Engineer: The target is mitochondrial succinyl-CoA:3-ketoacid-coenzyme A transferase from leotiomyceta, possibly a single domain of it: MADKTKIRYTYRGYEAWQASEPQLKKLIQDDTGVEFWIETRSIPPMGIPPPVTKDCVEKLKELDGVEVNEIEEDD

The starting binder is a nanobody: QVQLVESGGGLVQTGDSLRLSCAASGRTSSISSIGWFRQAPGKERELVAAINFILDRTYYADFAKGRFTISRDNAKNMLYLRMSSLKPEDTAVYYCAAELGYIYPSGEPRDFYWGQGTQVTVSS

Where do they meet?

Analyst: Mainly along target residues W37 to M46. The binder's CDR3 pairs backbones with W37, E39 and R41, while CDR1 and CDR2 gather around the R41 to M46 loop. Numbering runs sequentially along each chain and follows no antibody scheme. All structures and binding effects here are inferred by computation, with none measured.

Engineer: Does Y104K/R110D improve recognition of the target?

Analyst: Yes, predicted recognition improves. In CDR3, K104 keeps the backbone hydrogen bond to target E39 and adds a salt bridge to it, despite lying near target K25. D110 keeps only the packing against target W17, giving up arginine's own bridge to E39 but removing a positive charge beside target R41. Better charge matching may explain the gain, though neither swap is isolated. This becomes the reference, the design that variants build on and are compared with.

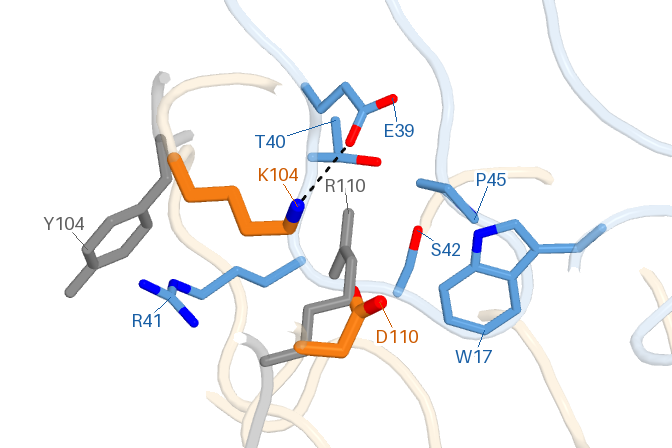
Y104K/R110D near target W17, E39 and R41, with old side chains gray, new ones orange and target residues blue. Only one of the repeated predictions is pictured each time, with dashes for its possible hydrogen bonds; the text goes by what most predictions agree on, which may be fewer bonds.

Engineer: Rank L55F/Y59W against the reference: which should bind more strongly?

Analyst: The reference, by prediction. In CDR2, F55 touches target T10 and M46 just as leucine does. W59 still meets target R12 and P44 but loses G13, so the larger ring may fit that loop less closely.

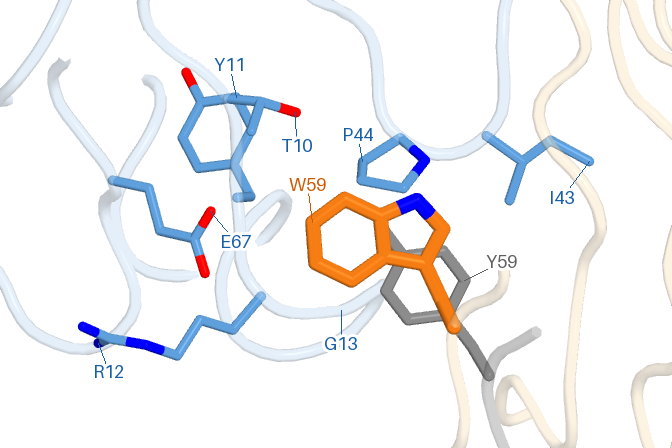
Y59W beside target R12, G13 and P44.

Engineer: Is binding preserved, improved or reduced following S33Y/A50Y?

Analyst: Greatly reduced, in the prediction. In the reference, S33 of CDR1 nestles against target S42 and I43 and hydrogen-bonds to the I43 backbone, while A50 of CDR2 grazes I43. Two tyrosines may overcrowd that space, but the variant cannot be placed reliably.

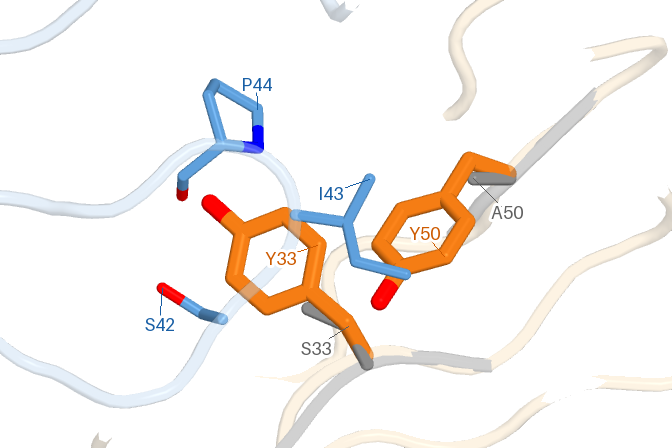
S33Y/A50Y laid onto the reference pose, with target S42, I43 and P44.

Engineer: Assume S33A/N52Y is introduced. Is binding predicted to drop?

Analyst: Yes, it's predicted to drop sharply, with no dependable pose. Alanine lacks the hydroxyl of S33, and tyrosine replaces the CDR2 amide that bonds to the backbone of target I43 and P44. Losing these compact polar groups plausibly loosens the hold on that loop.

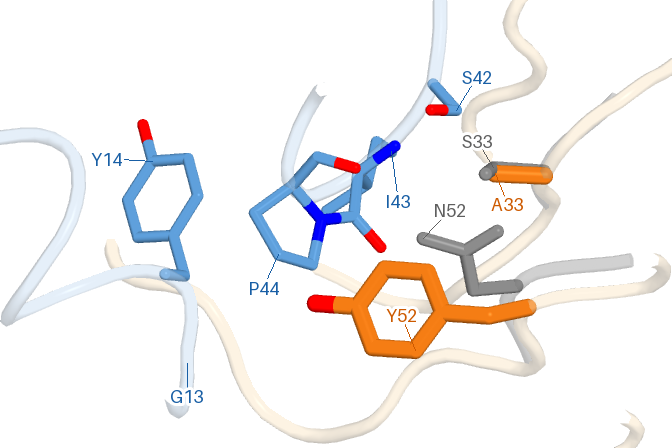
S33A/N52Y laid onto the reference pose, with target S42, I43 and P44.

Engineer: Does Y102D/I103V confer improved recognition?

Analyst: Yes, modelled recognition improves, and this is the new reference. In CDR3, D102 keeps the backbone pairing with target R41. V103 still rests on target I38 and E39, and its backbone gains a hydrogen bond to R41. Valine may let the loop settle closer, and aspartate may suit the nearby positive charge, but their effects can't be separated.

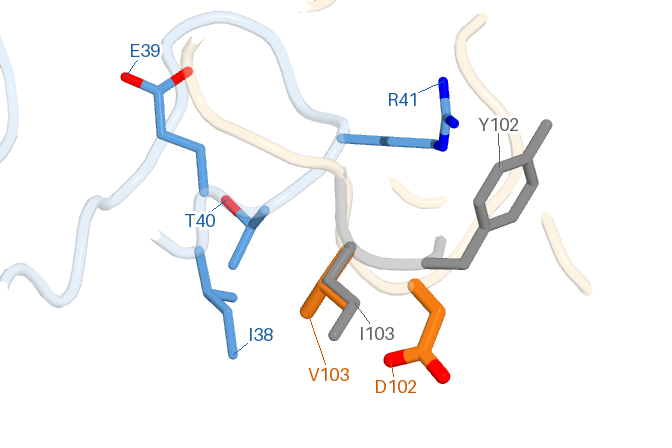
Y102D/I103V alongside target I38 to R41.

Engineer: Which ranks higher, D102T or the reference?

Analyst: Neither; predicted binding is about equal, so D102 stays. Threonine makes the same backbone bond with target R41, which suggests the negative charge is dispensable here.

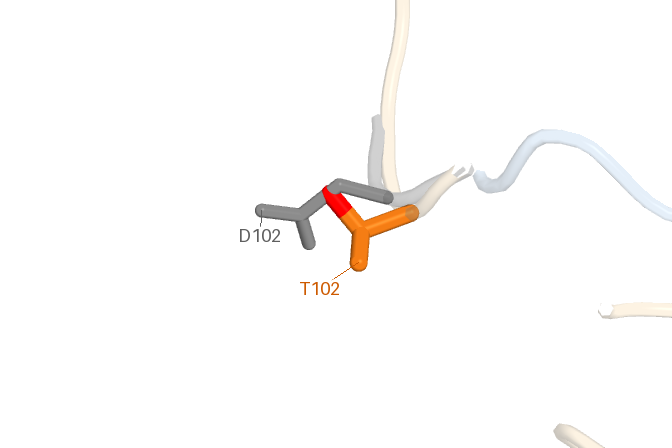
D102T, with no target residue near enough to draw.

Engineer: Does R57K preserve, improve or reduce binding?

Analyst: Predicted binding is preserved, and the reference stands. R57 in CDR2 forms a salt bridge with target E67, whereas lysine hardly reaches it. Either the bridge adds little or a nearby positive charge is enough.

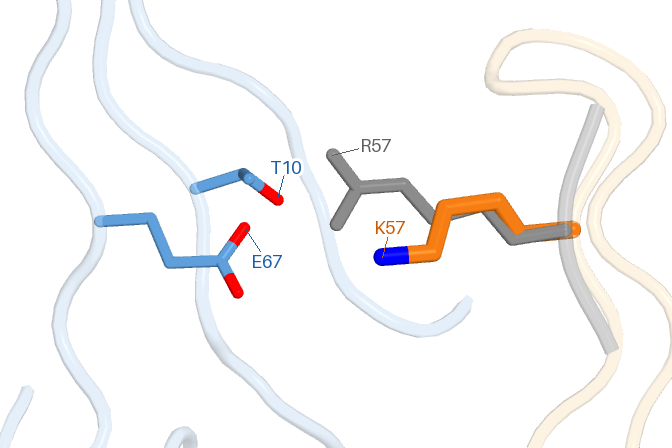
R57K near target T10 and E67.

Engineer: Suppose S32I/V103I is introduced. Should binding drop?

Analyst: Yes, a steep drop is predicted, and the pose is uncertain. Isoleucine cannot make the side-chain hydrogen bond from S32 in CDR1 to the backbone of target R41. That may matter, although position 103 also reverts to its larger side chain beside target I38.

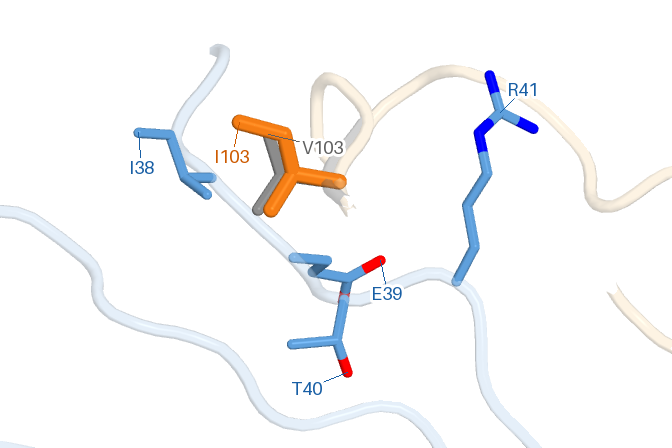
V103I alongside target I38 to R41.

Engineer: Does V103A improve recognition?

Analyst: No; predicted recognition is essentially unaffected, and valine stays. Alanine only brushes target I38, E39 and T40, and the backbone bond to R41 is gone. Those valine contacts seem to be worth little individually.

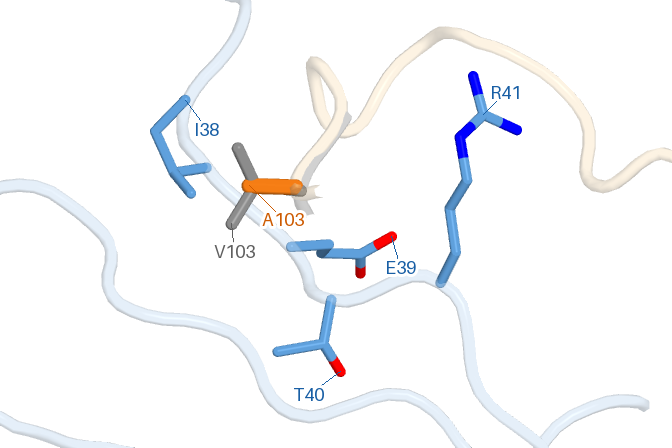
V103A facing target I38, E39 and T40.

Engineer: Rank S33P/G107P against the reference.

Analyst: The reference is predicted to bind far more strongly. P107 in CDR3 gains packing against target F36, but P33 has no stable contact. Binder S32 and E99 also lose their bonds to the backbone of target R41 and S42. Proline's rigid ring may distort either binder loop, and new packing by binder I34 and A50 doesn't compensate.

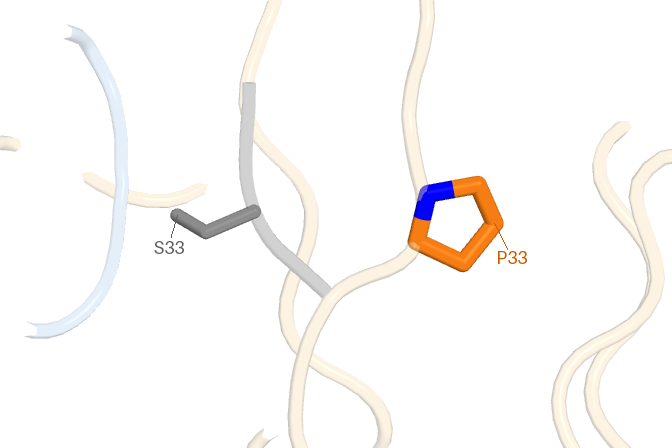
S33P, with the old binder laid onto the new pose and no target residue near enough to draw.

Engineer: With S33I alone, is binding preserved, improved or reduced?

Analyst: Heavily reduced in the model, with no trustworthy pose. This isolates position 33. Isoleucine is branched and has no hydroxyl to offer the backbone of target I43, so serine's size, its hydrogen bond or both probably matter.

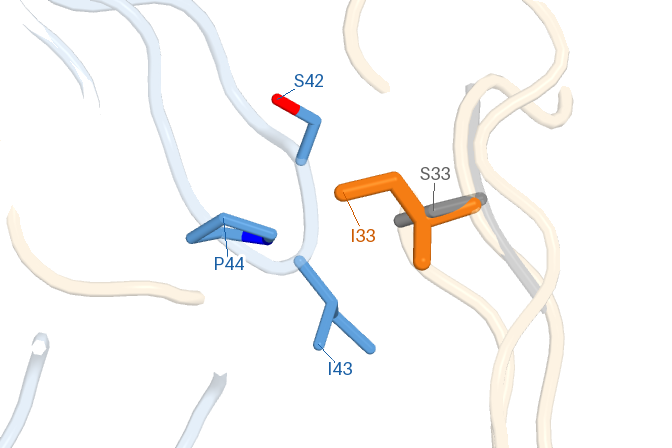
S33I laid onto the reference pose, with target S42, I43 and P44.

Engineer: Assume I54F/L55P. Is binding predicted to fall?

Analyst: Yes, it's predicted to fall a long way. F54 still lies against target T40, while P55 keeps M46 and trades T10 for T40. Elsewhere, binder S33 and N52 lose hydrogen bonds to target I43 and P44 respectively, and binder R57 loses its bridge to E67. Although other contacts form, this suggests a reshaped CDR2 that unsettles its neighbours.

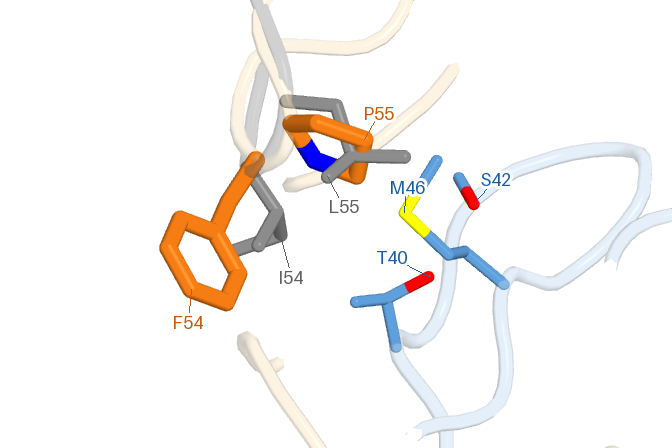
I54F/L55P near target T40, S42 and M46, with the old binder laid onto the new pose.

Engineer: Does E99L confer improved recognition?

Analyst: Yes, computed recognition improves, making this the reference. At the base of CDR3, leucine gives up glutamate's hydrogen bond to the backbone of target S42, but keeps the packing against R41 and S42 and adds I43. Binder A50 now meets I43 too. Nonpolar cover for that isoleucine appears to outweigh the lost bond.

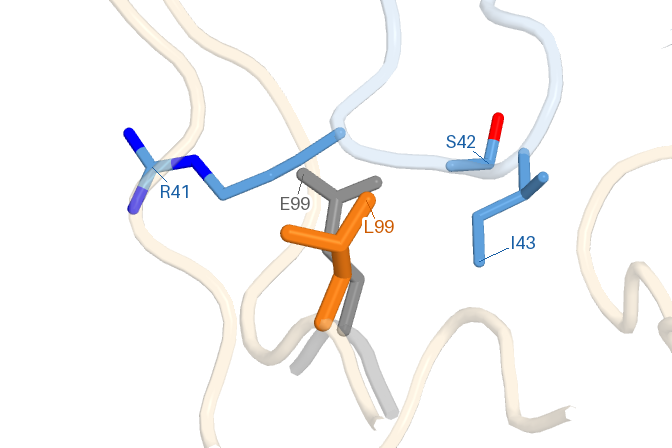
E99L against target R41, S42 and I43.

Engineer: Which should bind more strongly, L55F/V103I or this reference?

Analyst: The reference is predicted to. F55 again finds no partners beyond target T10 and M46. I103 keeps target I38 but loses the backbone bond to R41. Alanine loses that bond without evident cost, so added bulk at either position is a likelier cause.

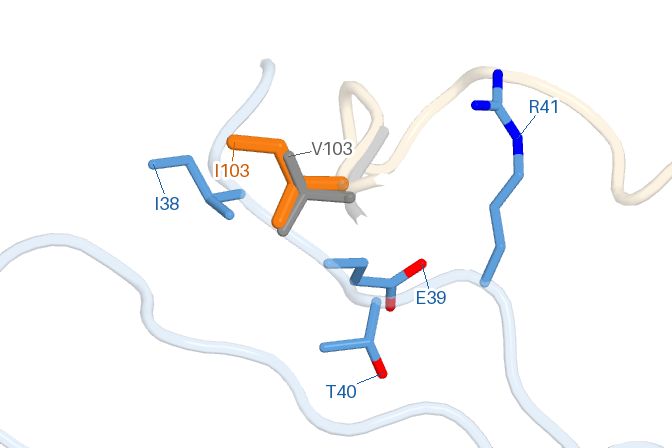
V103I beside target I38 and R41.

Engineer: Is binding preserved, improved or reduced after S33W/S106Y?

Analyst: Much reduced, by prediction, even though W33 keeps serine's contacts. Y106 in CDR3 reaches target E21 but loses a bond to K25 and the side-chain bond to the W37 backbone. Binder A50 and N52 stop packing against target I43, and framework F37 leaves target Y14. The large rings may shift the whole binder.

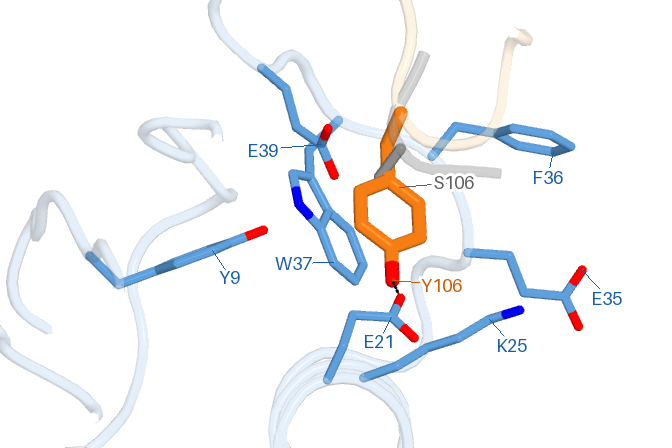
S106Y among target E21, K25, W37 and E39.

Engineer: If R57E/D102S is introduced, is binding expected to drop?

Analyst: Yes, it's expected to drop severely. S102 keeps the backbone pairing with target R41, but E57 loses hold of target E67, and binder Y59 slips off target R12 and G13. Since position 102 tolerates threonine, repulsion between the two glutamates is the likelier explanation, though it isn't isolated.

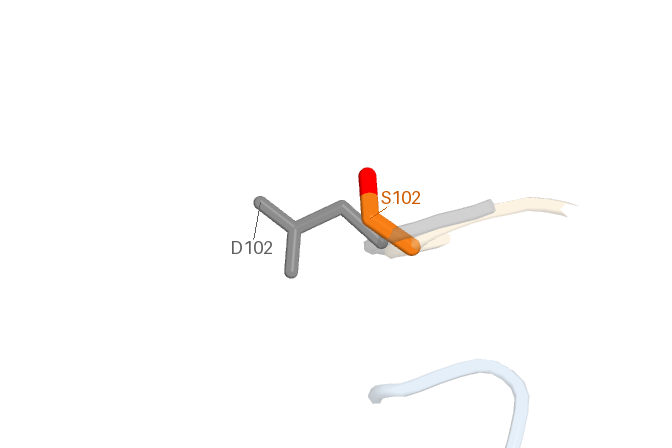
D102S, with no target residue near enough to draw.

Engineer: Does S32N/N52H improve recognition?

Analyst: No, predicted recognition worsens greatly. N32 keeps the bond to the backbone of target R41, and both new residues touch S42. H52 bonds to target S42 and the P44 backbone but lacks asparagine's bond to the I43 backbone. That loss may count, yet the contacts don't explain so large a decline.

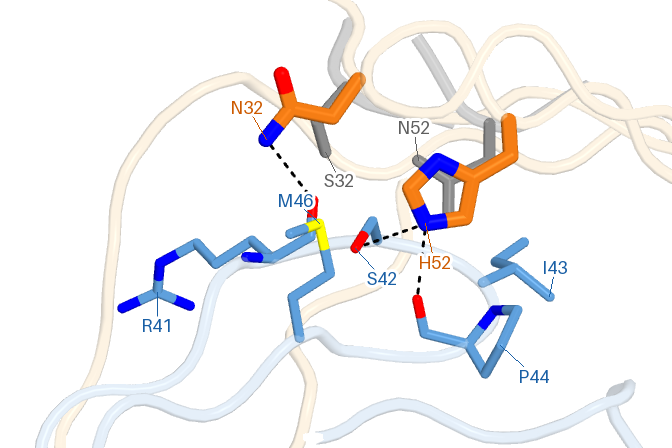
S32N/N52H around target R41 to P44.

Engineer: How does Y59R/G107K rank against the reference?

Analyst: The reference is far stronger in the prediction, and the variant has no reliable placement. Arginine replaces a ring lying against target R12, and lysine replaces a flexible glycine near target K25. Either could bring like charges together.

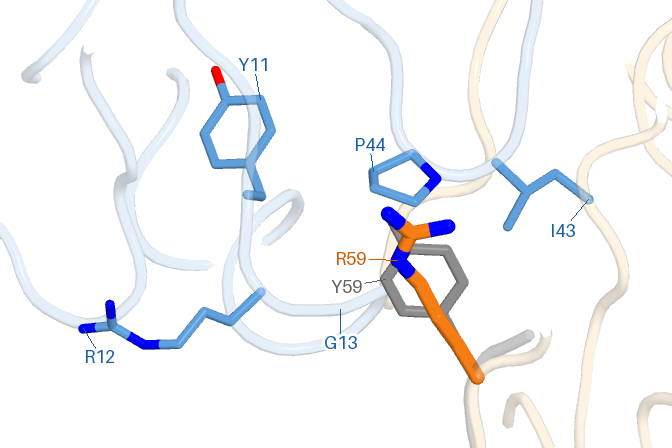
Y59R laid onto the reference pose, with target R12, G13 and P44.

Engineer: Does N52R/K104N leave binding preserved, improved or reduced?

Analyst: Predicted binding is sharply reduced, and no pose is convincing. Arginine is probably too long to copy the bonds from N52 to target I43 and P44, and N104 cannot form a salt bridge with target E39.

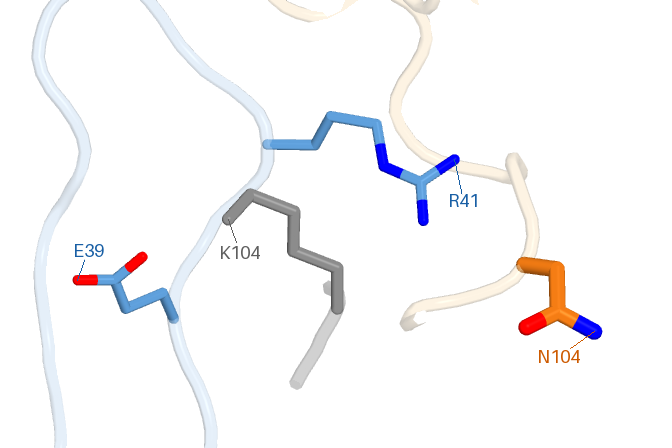
K104N laid onto the reference pose, with target E39 and R41.

Engineer: Which design is best overall?

Analyst: The one carrying E99L/Y102D/I103V/Y104K/R110D. It is predicted to bind far better than the start, with a confidently modelled interface: QVQLVESGGGLVQTGDSLRLSCAASGRTSSISSIGWFRQAPGKERELVAAINFILDRTYYADFAKGRFTISRDNAKNMLYLRMSSLKPEDTAVYYCAALLGDVKPSGEPDDFYWGQGTQVTVSS

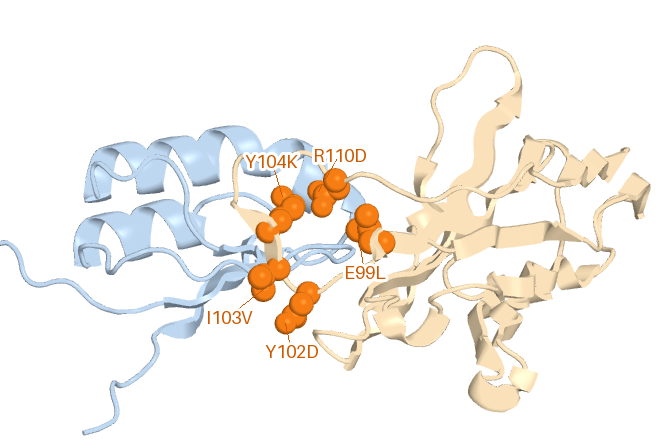
The final complex, with the target pale blue, the binder pale orange and the changed side chains as orange spheres.

Engineer: What does this target want from a binder?

Analyst: The predictions favor small polar side chains that bond to the backbone of its R41 to P44 loop: binder S32, S33 and N52, with the clearest evidence for S33. They favor leucine at binder position 99 against target I43, and L55 and Y59 packing nearby.

Along target W37 to R41, CDR3 pairs through its backbone, and there is some freedom: aspartate or threonine at 102, valine or alanine at 103. The favored charges complement the target, with binder K104 at E39, a positive residue at 57 near E67, and aspartate replacing the arginine at 110 that sat beside R41.

The predictions argue against bulk or proline around the target loop, and against placing like charges by target E67 or R12. Most of those warnings come from paired swaps, so blame on any one position remains tentative.